Tuning a minibinder against Immunity protein 50

The target is Immunity protein 50 from Cytophagaceae, possibly a single domain of it: MNFDDYYWHDSTLKSINIDRSNPGHNDSIVLEIEWYGTGISKLIFQDVYKAKFDLNFGIIAQESILDAYSTKEDEELYLLATKWTGVFPVHELTCYVINTNSTVGQLKICAKGFTIDDKN

The starting binder has 64 residues: SRLERRIYDAIEDEDDKAKFDRLMAQLTPENRARFFNWVLGLGGVEGVTADEVLTALEHLVAHN

Predicted complex (target, then binder):
Amino acid sequence: MNFDDYYWHDSTLKSINIDRSNPGHNDSIVLEIEWYGTGISKLIFQDVYKAKFDLNFGIIAQESILDAYSTKEDEELYLLATKWTGVFPVHELTCYVINTNSTVGQLKICAKGFTIDDKN
Amino acid sequence: SRLERRIYDAIEDEDDKAKFDRLMAQLTPENRARFFNWVLGLGGVEGVTADEVLTALEHLVAHN
Repeated sequence: MNFDDYYWHDSTLKSINIDRSNPGHNDSIVLEIEWYGTGISKLIFQDVYKAKFDLNFGIIAQESILDAYSTKEDEELYLLATKWTGVFPVHELTCYVINTNSTVGQLKICAKGFTIDDKN
Repeated sequence: SRLERRIYDAIEDEDDKAKFDRLMAQLTPENRARFFNWVLGLGGVEGVTADEVLTALEHLVAHN
């Protein structure tokens, strides 16, 4: 199932986990998503080369999602390519974008891909 | 190589020069070639900063 195929609207971002104990060897980000009307999944982004998070705190509300999509044509990928082509595997990266609704924020993750771990 | 020496000479900070030498010594032959091709693709020594050079080397060493 492709990233764009998930039902993002009104799902909830429950957690963001970033382990920086071994940079370069373990560059992953784990998102915990509670899908609207169903269960919780862990999305595990692997081989992350850039992440850009614009997050707003202090709001007493669930972190609802407005929309999300993946793209090969994002400003962050372009910036990586102009400097790092030949060193970073930029052509293998995808930019994953999640826009939050309740907090009006954004997550961008440039990575080789993601896997999903569903808990039933 | 002559390019390696030119990069070394362009680095102003002595600690950064030492780090450059240590990282270069750790590269595989394949990743040494990638590093030099990357510098050349950016226009040579004038196309990169010392911080960018060290960042590229740290990445390539981690992925030997």

The target site comprises helical residues T82, K83 and W84, the loop from T85 to P89, and Y49 on a strand. The binder meets it with helices 3 and 4 and the loop between them, where binder G47 hydrogen bonds through its backbone to target K83.

Every effect described here is judged from a predicted interface, so structures and outcomes alike are computed, not measured. Each variant is built on and compared with the template, the best design up to that point.

1. Does L to W at position 42, with A to Y at 56, weaken the interaction? Binder L42, on helix 3, grazes target T82 and K83, while A56, on helix 4, rests on target V87. Prediction: Yes, it weakens the interaction. The variant has no reliable modelled pose. Either large ring may crowd the interface, and the template stays.

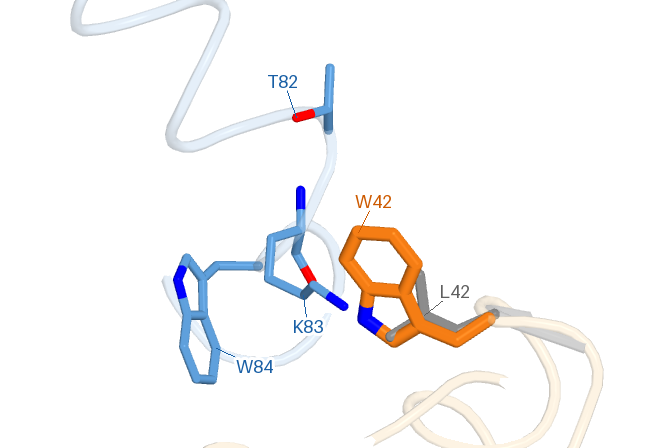
L to W at 42, overlaid on the template's pose near target T82, K83 and W84, with the old side chain gray, the new one orange and target residues blue. The close-ups each come from a single predicted structure, whose polar contacts are dashed; only those that persist from model to model count as bonds in the text.

2. Does H to Y at position 59 impair binding? Binder H59, on helix 4, packs against target Y49, V87 and F88 and hydrogen bonds to the V87 backbone. Prediction: No, it improves binding greatly. Y59 keeps those packing partners and hydrogen bonds to target Y49, while binder R34 takes over bonding to the V87 backbone. A larger ring with a polar tip probably suits this partly aromatic patch. This variant becomes the template.

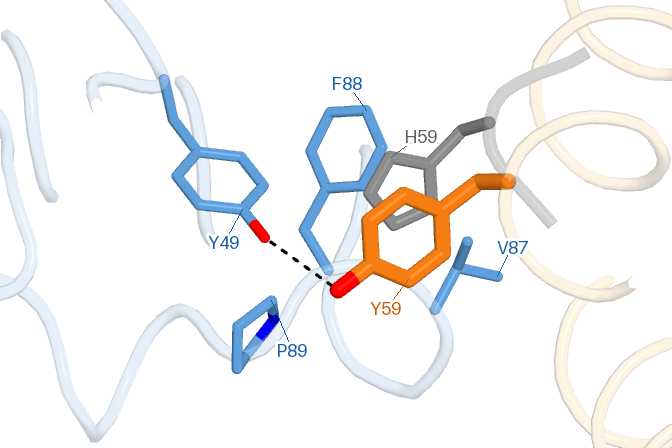
H to Y at 59, with target Y49, V87, F88 and P89.

3. What would you expect from L to F at position 42 plus L to K at 60? Binder L42 brushes target T82 and K83, and L60, on helix 4, lies against target V87. Prediction: Expect much weaker binding. No dependable pose emerges. A rigid ring at 42 or a charge beside nonpolar V87 could be responsible.

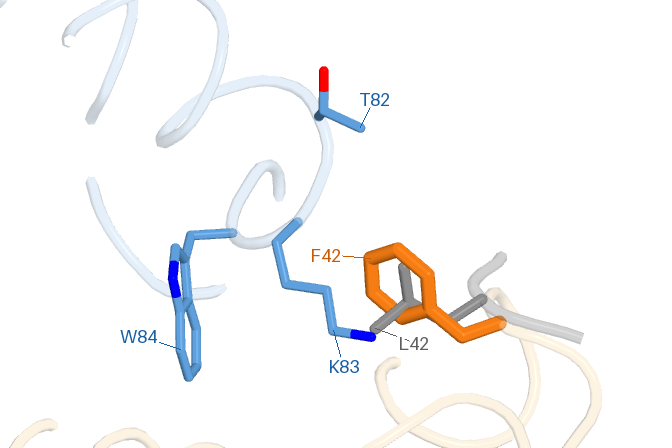
L to F at 42, with target T82, K83 and W84.

4. Does T to Y at position 55, with A to S at 56, weaken or strengthen the association? These helix 4 residues pack on target W84 and V87, respectively. Prediction: It weakens it. Y55 reaches F88 as well as W84, but S56 only skims W84 and V87. Looser packing by the polar serine may outweigh the added contact, though the tyrosine could also fit poorly.

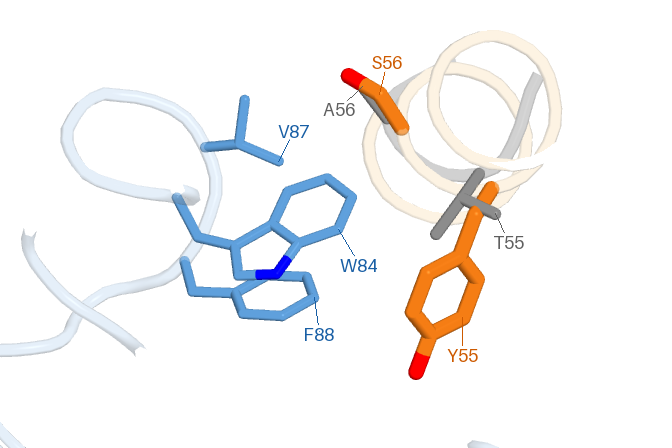
T to Y at 55 and A to S at 56, with target W84, V87 and F88.

5. Does W to F at position 38, with L to Y at 42, weaken the interaction? Binder W38, on helix 3, hydrogen bonds to the target K83 backbone and packs against W84 and V87; L42 lightly touches T82 and K83. Prediction: Yes, severely. The binder has no convincing placement. Phenylalanine lacks tryptophan's ring NH to donate that bond, but the tyrosine may contribute too.

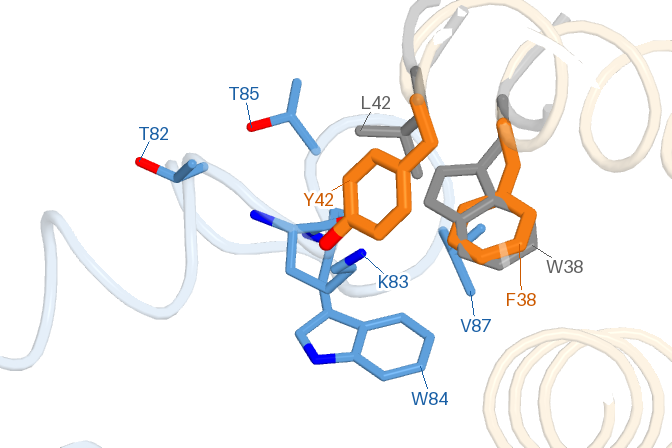
W to F at 38 and L to Y at 42, overlaid on the template's pose near target T82 to T85 and V87.

6. Does T to I at position 55 impair binding? Binder T55 sits against target W84. Prediction: No, it improves binding. I55 has the same partner, so the contacts alone do not explain the gain. Isoleucine keeps threonine's branched shape without the hydroxyl, plausibly a better match for a tryptophan ring. This is the new template.

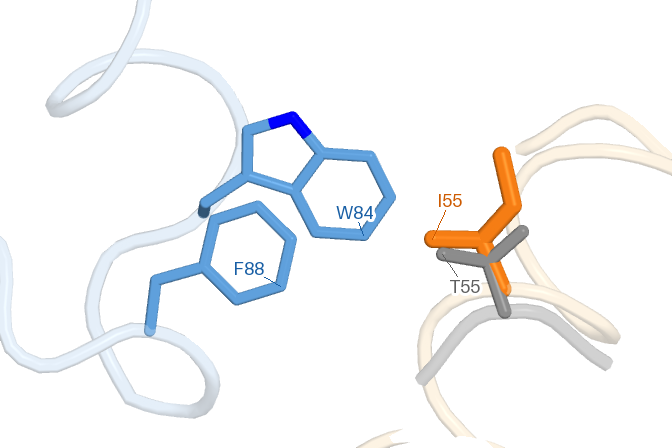
T to I at 55, with target W84 and F88.

7. What would you expect from W to Q at position 38 plus L to W at 60? Both original residues contact target V87, and W38 also engages W84 and the K83 backbone. Prediction: Expect far weaker binding. The pose becomes uncertain. Glutamine can donate a hydrogen bond but offers no broad ring for packing, and the bulk at 60 may be a separate problem.

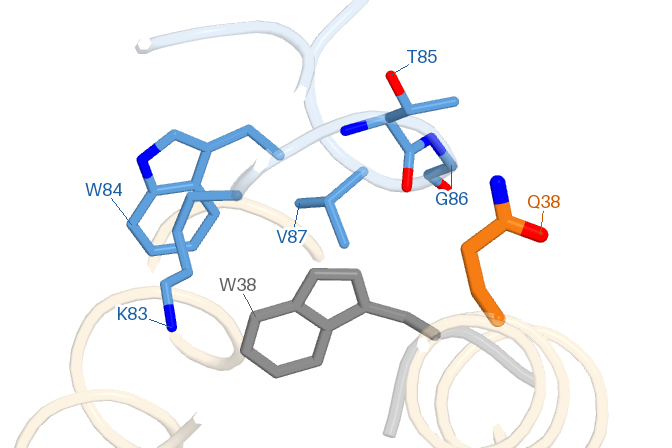
W to Q at 38, overlaid on the template's pose near target K83 to V87.

8. Does E to A at position 52 weaken or strengthen the association? Binder E52, on helix 4, forms a salt bridge with target K83 and packs against K83 and W84. Prediction: It weakens it sharply. No trustworthy pose remains. Alanine gives up both charge and reach, suggesting that the pairing with the lysine helps position the binder.

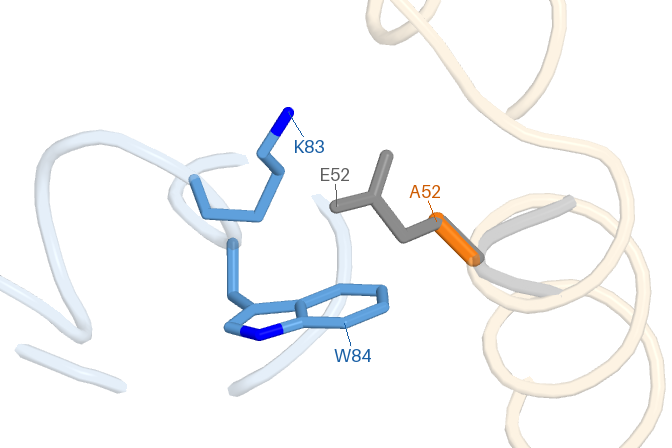
E to A at 52, overlaid on the template's pose near target K83 and W84.

9. Does E to F at position 52 weaken the interaction? The glutamate again starts out paired with target K83 and touching W84. Prediction: Yes, by a wide margin. This variant also lacks a settled pose. With both small and large nonpolar replacements faring badly, the missing charge is the likely common cause.

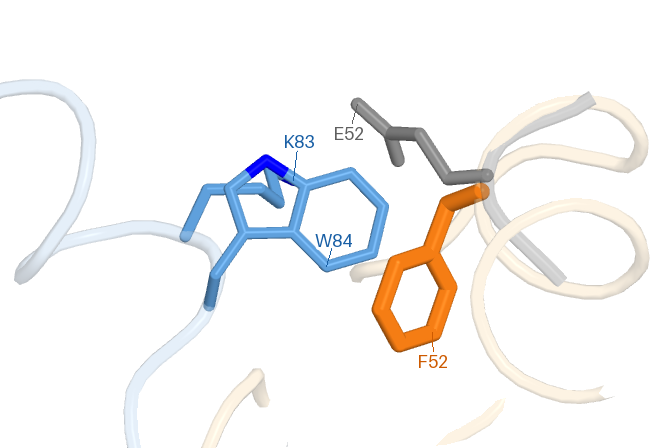
E to F at 52, overlaid on the template's pose near target K83 and W84.

10. Does W to S at position 38 impair binding? Binder W38 spans target W84 and V87 while bonding to the K83 backbone. Prediction: Yes, binding is badly impaired. No clear pose is found. This lone substitution shows that the design depends on position 38, probably because tryptophan supplies packing and a hydrogen bond beyond serine's reach.

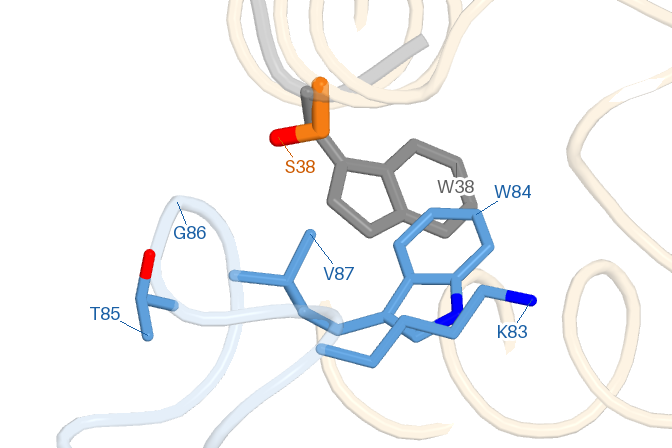
W to S at 38, with target K83 to V87.

11. What would you expect from A to D at position 33 plus L to Q at 42? Binder A33, on helix 3, has no lasting target contact, and L42 now packs against target K83. Prediction: Expect stronger binding. Q42 keeps that packing and adds hydrogen bonds to K83 and to the backbones of T82 and K83, while D33 makes no steady contact. An amide plausibly suits these polar groups, but neither substitution is tested alone. Both enter the template.

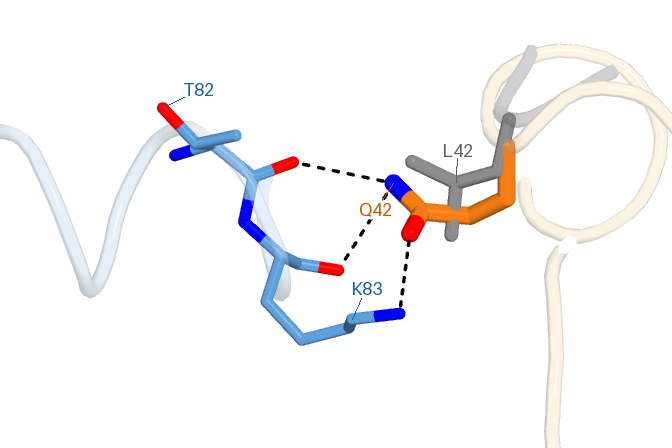
L to Q at 42, with target T82 and K83.

12. Does N to D at position 37 weaken or strengthen the association? Binder N37, on helix 3, makes no consistent contact with the target. Prediction: It does neither. D37 also stays clear, so its charge presumably has little to act on. The template keeps N37.

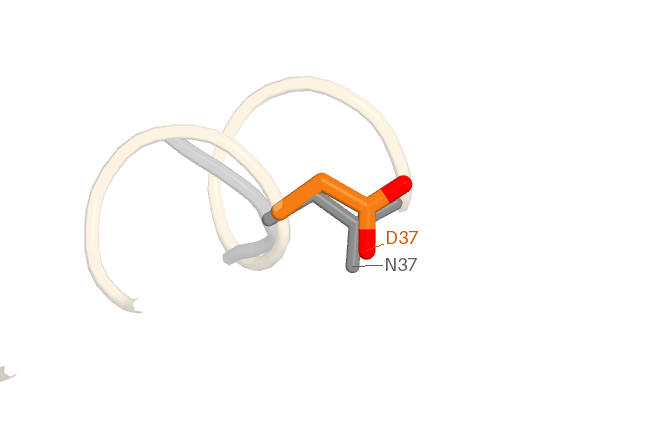
N to D at 37, with no target residue close enough to draw.

13. Does E to D at position 52 weaken the interaction? Binder E52 provides the salt bridge to target K83 and packs on K83 and W84. Prediction: No, the interaction is essentially unaffected. D52 preserves these contacts, although binder G47 and Q42 each lose a hydrogen bond to K83. Charge appears to matter more here than length. The template keeps E52.

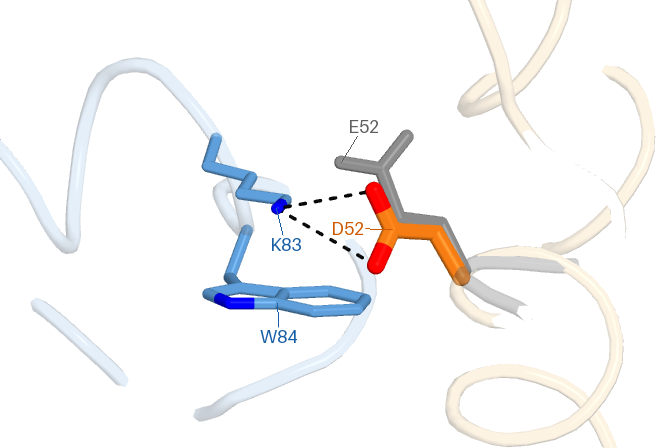
E to D at 52, with target K83 and W84.

14. Does W to I at position 38, with Y to F at 59, impair binding? Binder W38 engages target K83, W84 and V87; Y59 hydrogen bonds to target Y49 and packs on Y49, V87, F88 and P89. Prediction: Yes, binding is heavily impaired. The complex has no reliable arrangement. Each substitution removes a hydrogen-bonding group, so the cost of losing the tyrosine hydroxyl alone is unknown.

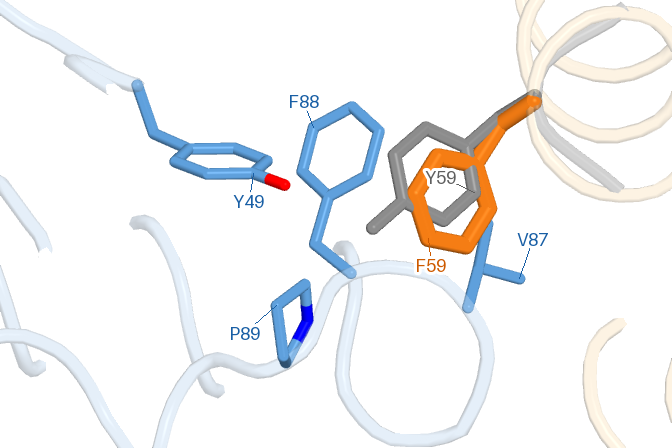
Y to F at 59, overlaid on the template's pose near target Y49, V87, F88 and P89.

15. What would you expect from I to F at position 55 plus L to G at 60? Binder I55 rests on target W84, and L60 now only grazes target V87. Prediction: Expect much weaker binding. F55 touches W84 and F88, G60 has no steady contact, and binder R34 loses its hydrogen bonds to the G86 and V87 backbones. Glycine may loosen helix 4, or the ring may shift it.

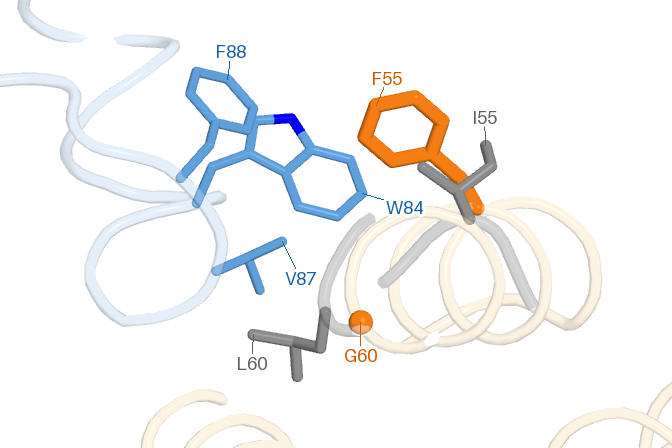
I to F at 55 and L to G at 60, with target W84, V87 and F88.

16. Does W to Y at position 38, with L to M at 60, weaken or strengthen the association? Binder W38 contacts target K83, W84 and V87, while L60 just reaches V87. Prediction: It weakens it greatly. No firm pose results. Tyrosine's donor sits differently from tryptophan's and may miss the K83 backbone, though an effect of methionine cannot be excluded.

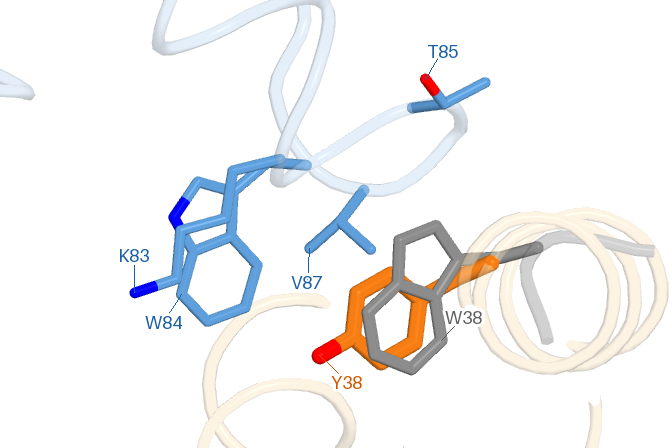
W to Y at 38, with target K83, W84, T85 and V87.

17. Does Y to M at position 59 weaken the interaction? Binder Y59 bonds to target Y49 and packs across Y49, V87, F88 and P89. Prediction: Yes, substantially. M59 retains only packing on Y49 and F88. Binder L60 settles against V87, but R34 loses both bonds to the target backbone. A flexible chain seemingly cannot replace the ring and its hydroxyl.

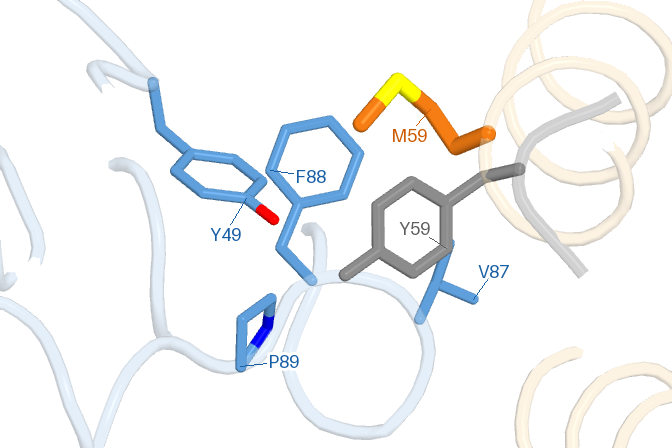
Y to M at 59, with target Y49, V87, F88 and P89.

18. Does Q to D at position 42 impair binding? Binder Q42 packs on and hydrogen bonds to target K83, and also bonds to the T82 and K83 backbones. Prediction: Yes, binding is strongly impaired. D42 trades all this for a salt bridge with K83. Aspartate is shorter and cannot donate to backbone carbonyls, which likely costs more than the charge pair returns.

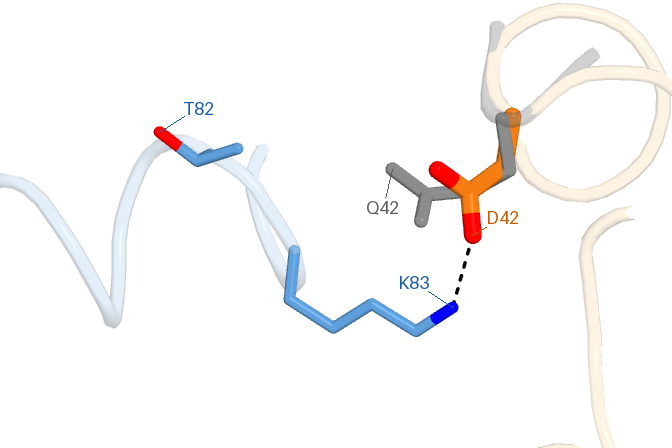
Q to D at 42, with target T82 and K83.

19. What would you expect from I to L at position 55 plus A to G at 56? These binder residues lie against target W84 and V87, respectively. Prediction: Expect far weaker binding. L55 still packs on W84 and binder L60 gains packing on V87, but G56 hardly reaches W84 or V87. Losing alanine's methyl may leave a gap or loosen the helix; leucine's different shape could also matter.

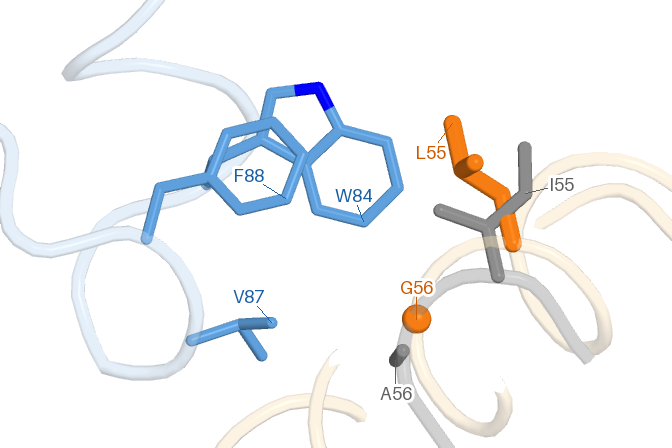
I to L at 55 and A to G at 56, with target W84, V87 and F88.

The best design is variant 11, which carries A to D at 33, L to Q at 42, T to I at 55 and H to Y at 59. Its interface is modelled with confidence, and it is predicted to bind far better than the start: SRLERRIYDAIEDEDDKAKFDRLMAQLTPENRDRFFNWVLGQGGVEGVTADEVLIALEYLVAHN

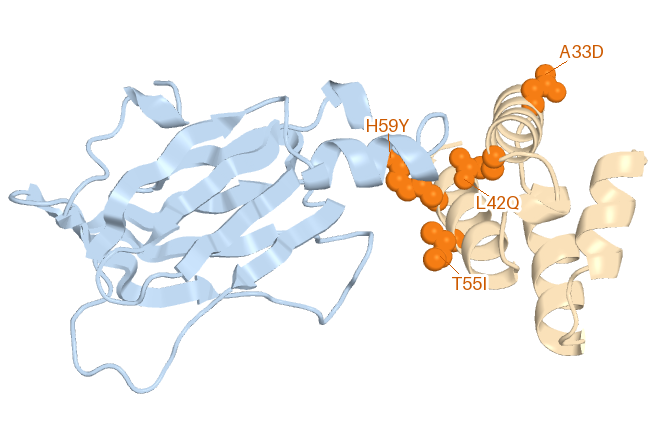
The final complex, with the target pale blue, the binder pale orange and side chains that differ from the start as orange spheres.

What does this target want from a binder? Around target K83, the predictions favor tryptophan at binder position 38 to combine a backbone hydrogen bond with packing, glutamine at 42 to bond with the backbone, and an acid, E or D, at 52. Against target W84 and V87, they favor isoleucine at 55 and alanine at 56. At 59 they favor tyrosine, which bonds to target Y49 and covers the loop, alongside binder R34 bonding to the G86 and V87 backbones.

The predictions argue against replacing W38, removing the charge at 52, aspartate at 42 and methionine at 59. Aromatic rings at 42 or 55, and any replacement of A56 or L60, also fare poorly, but these appear only in paired substitutions, so their individual costs remain uncertain.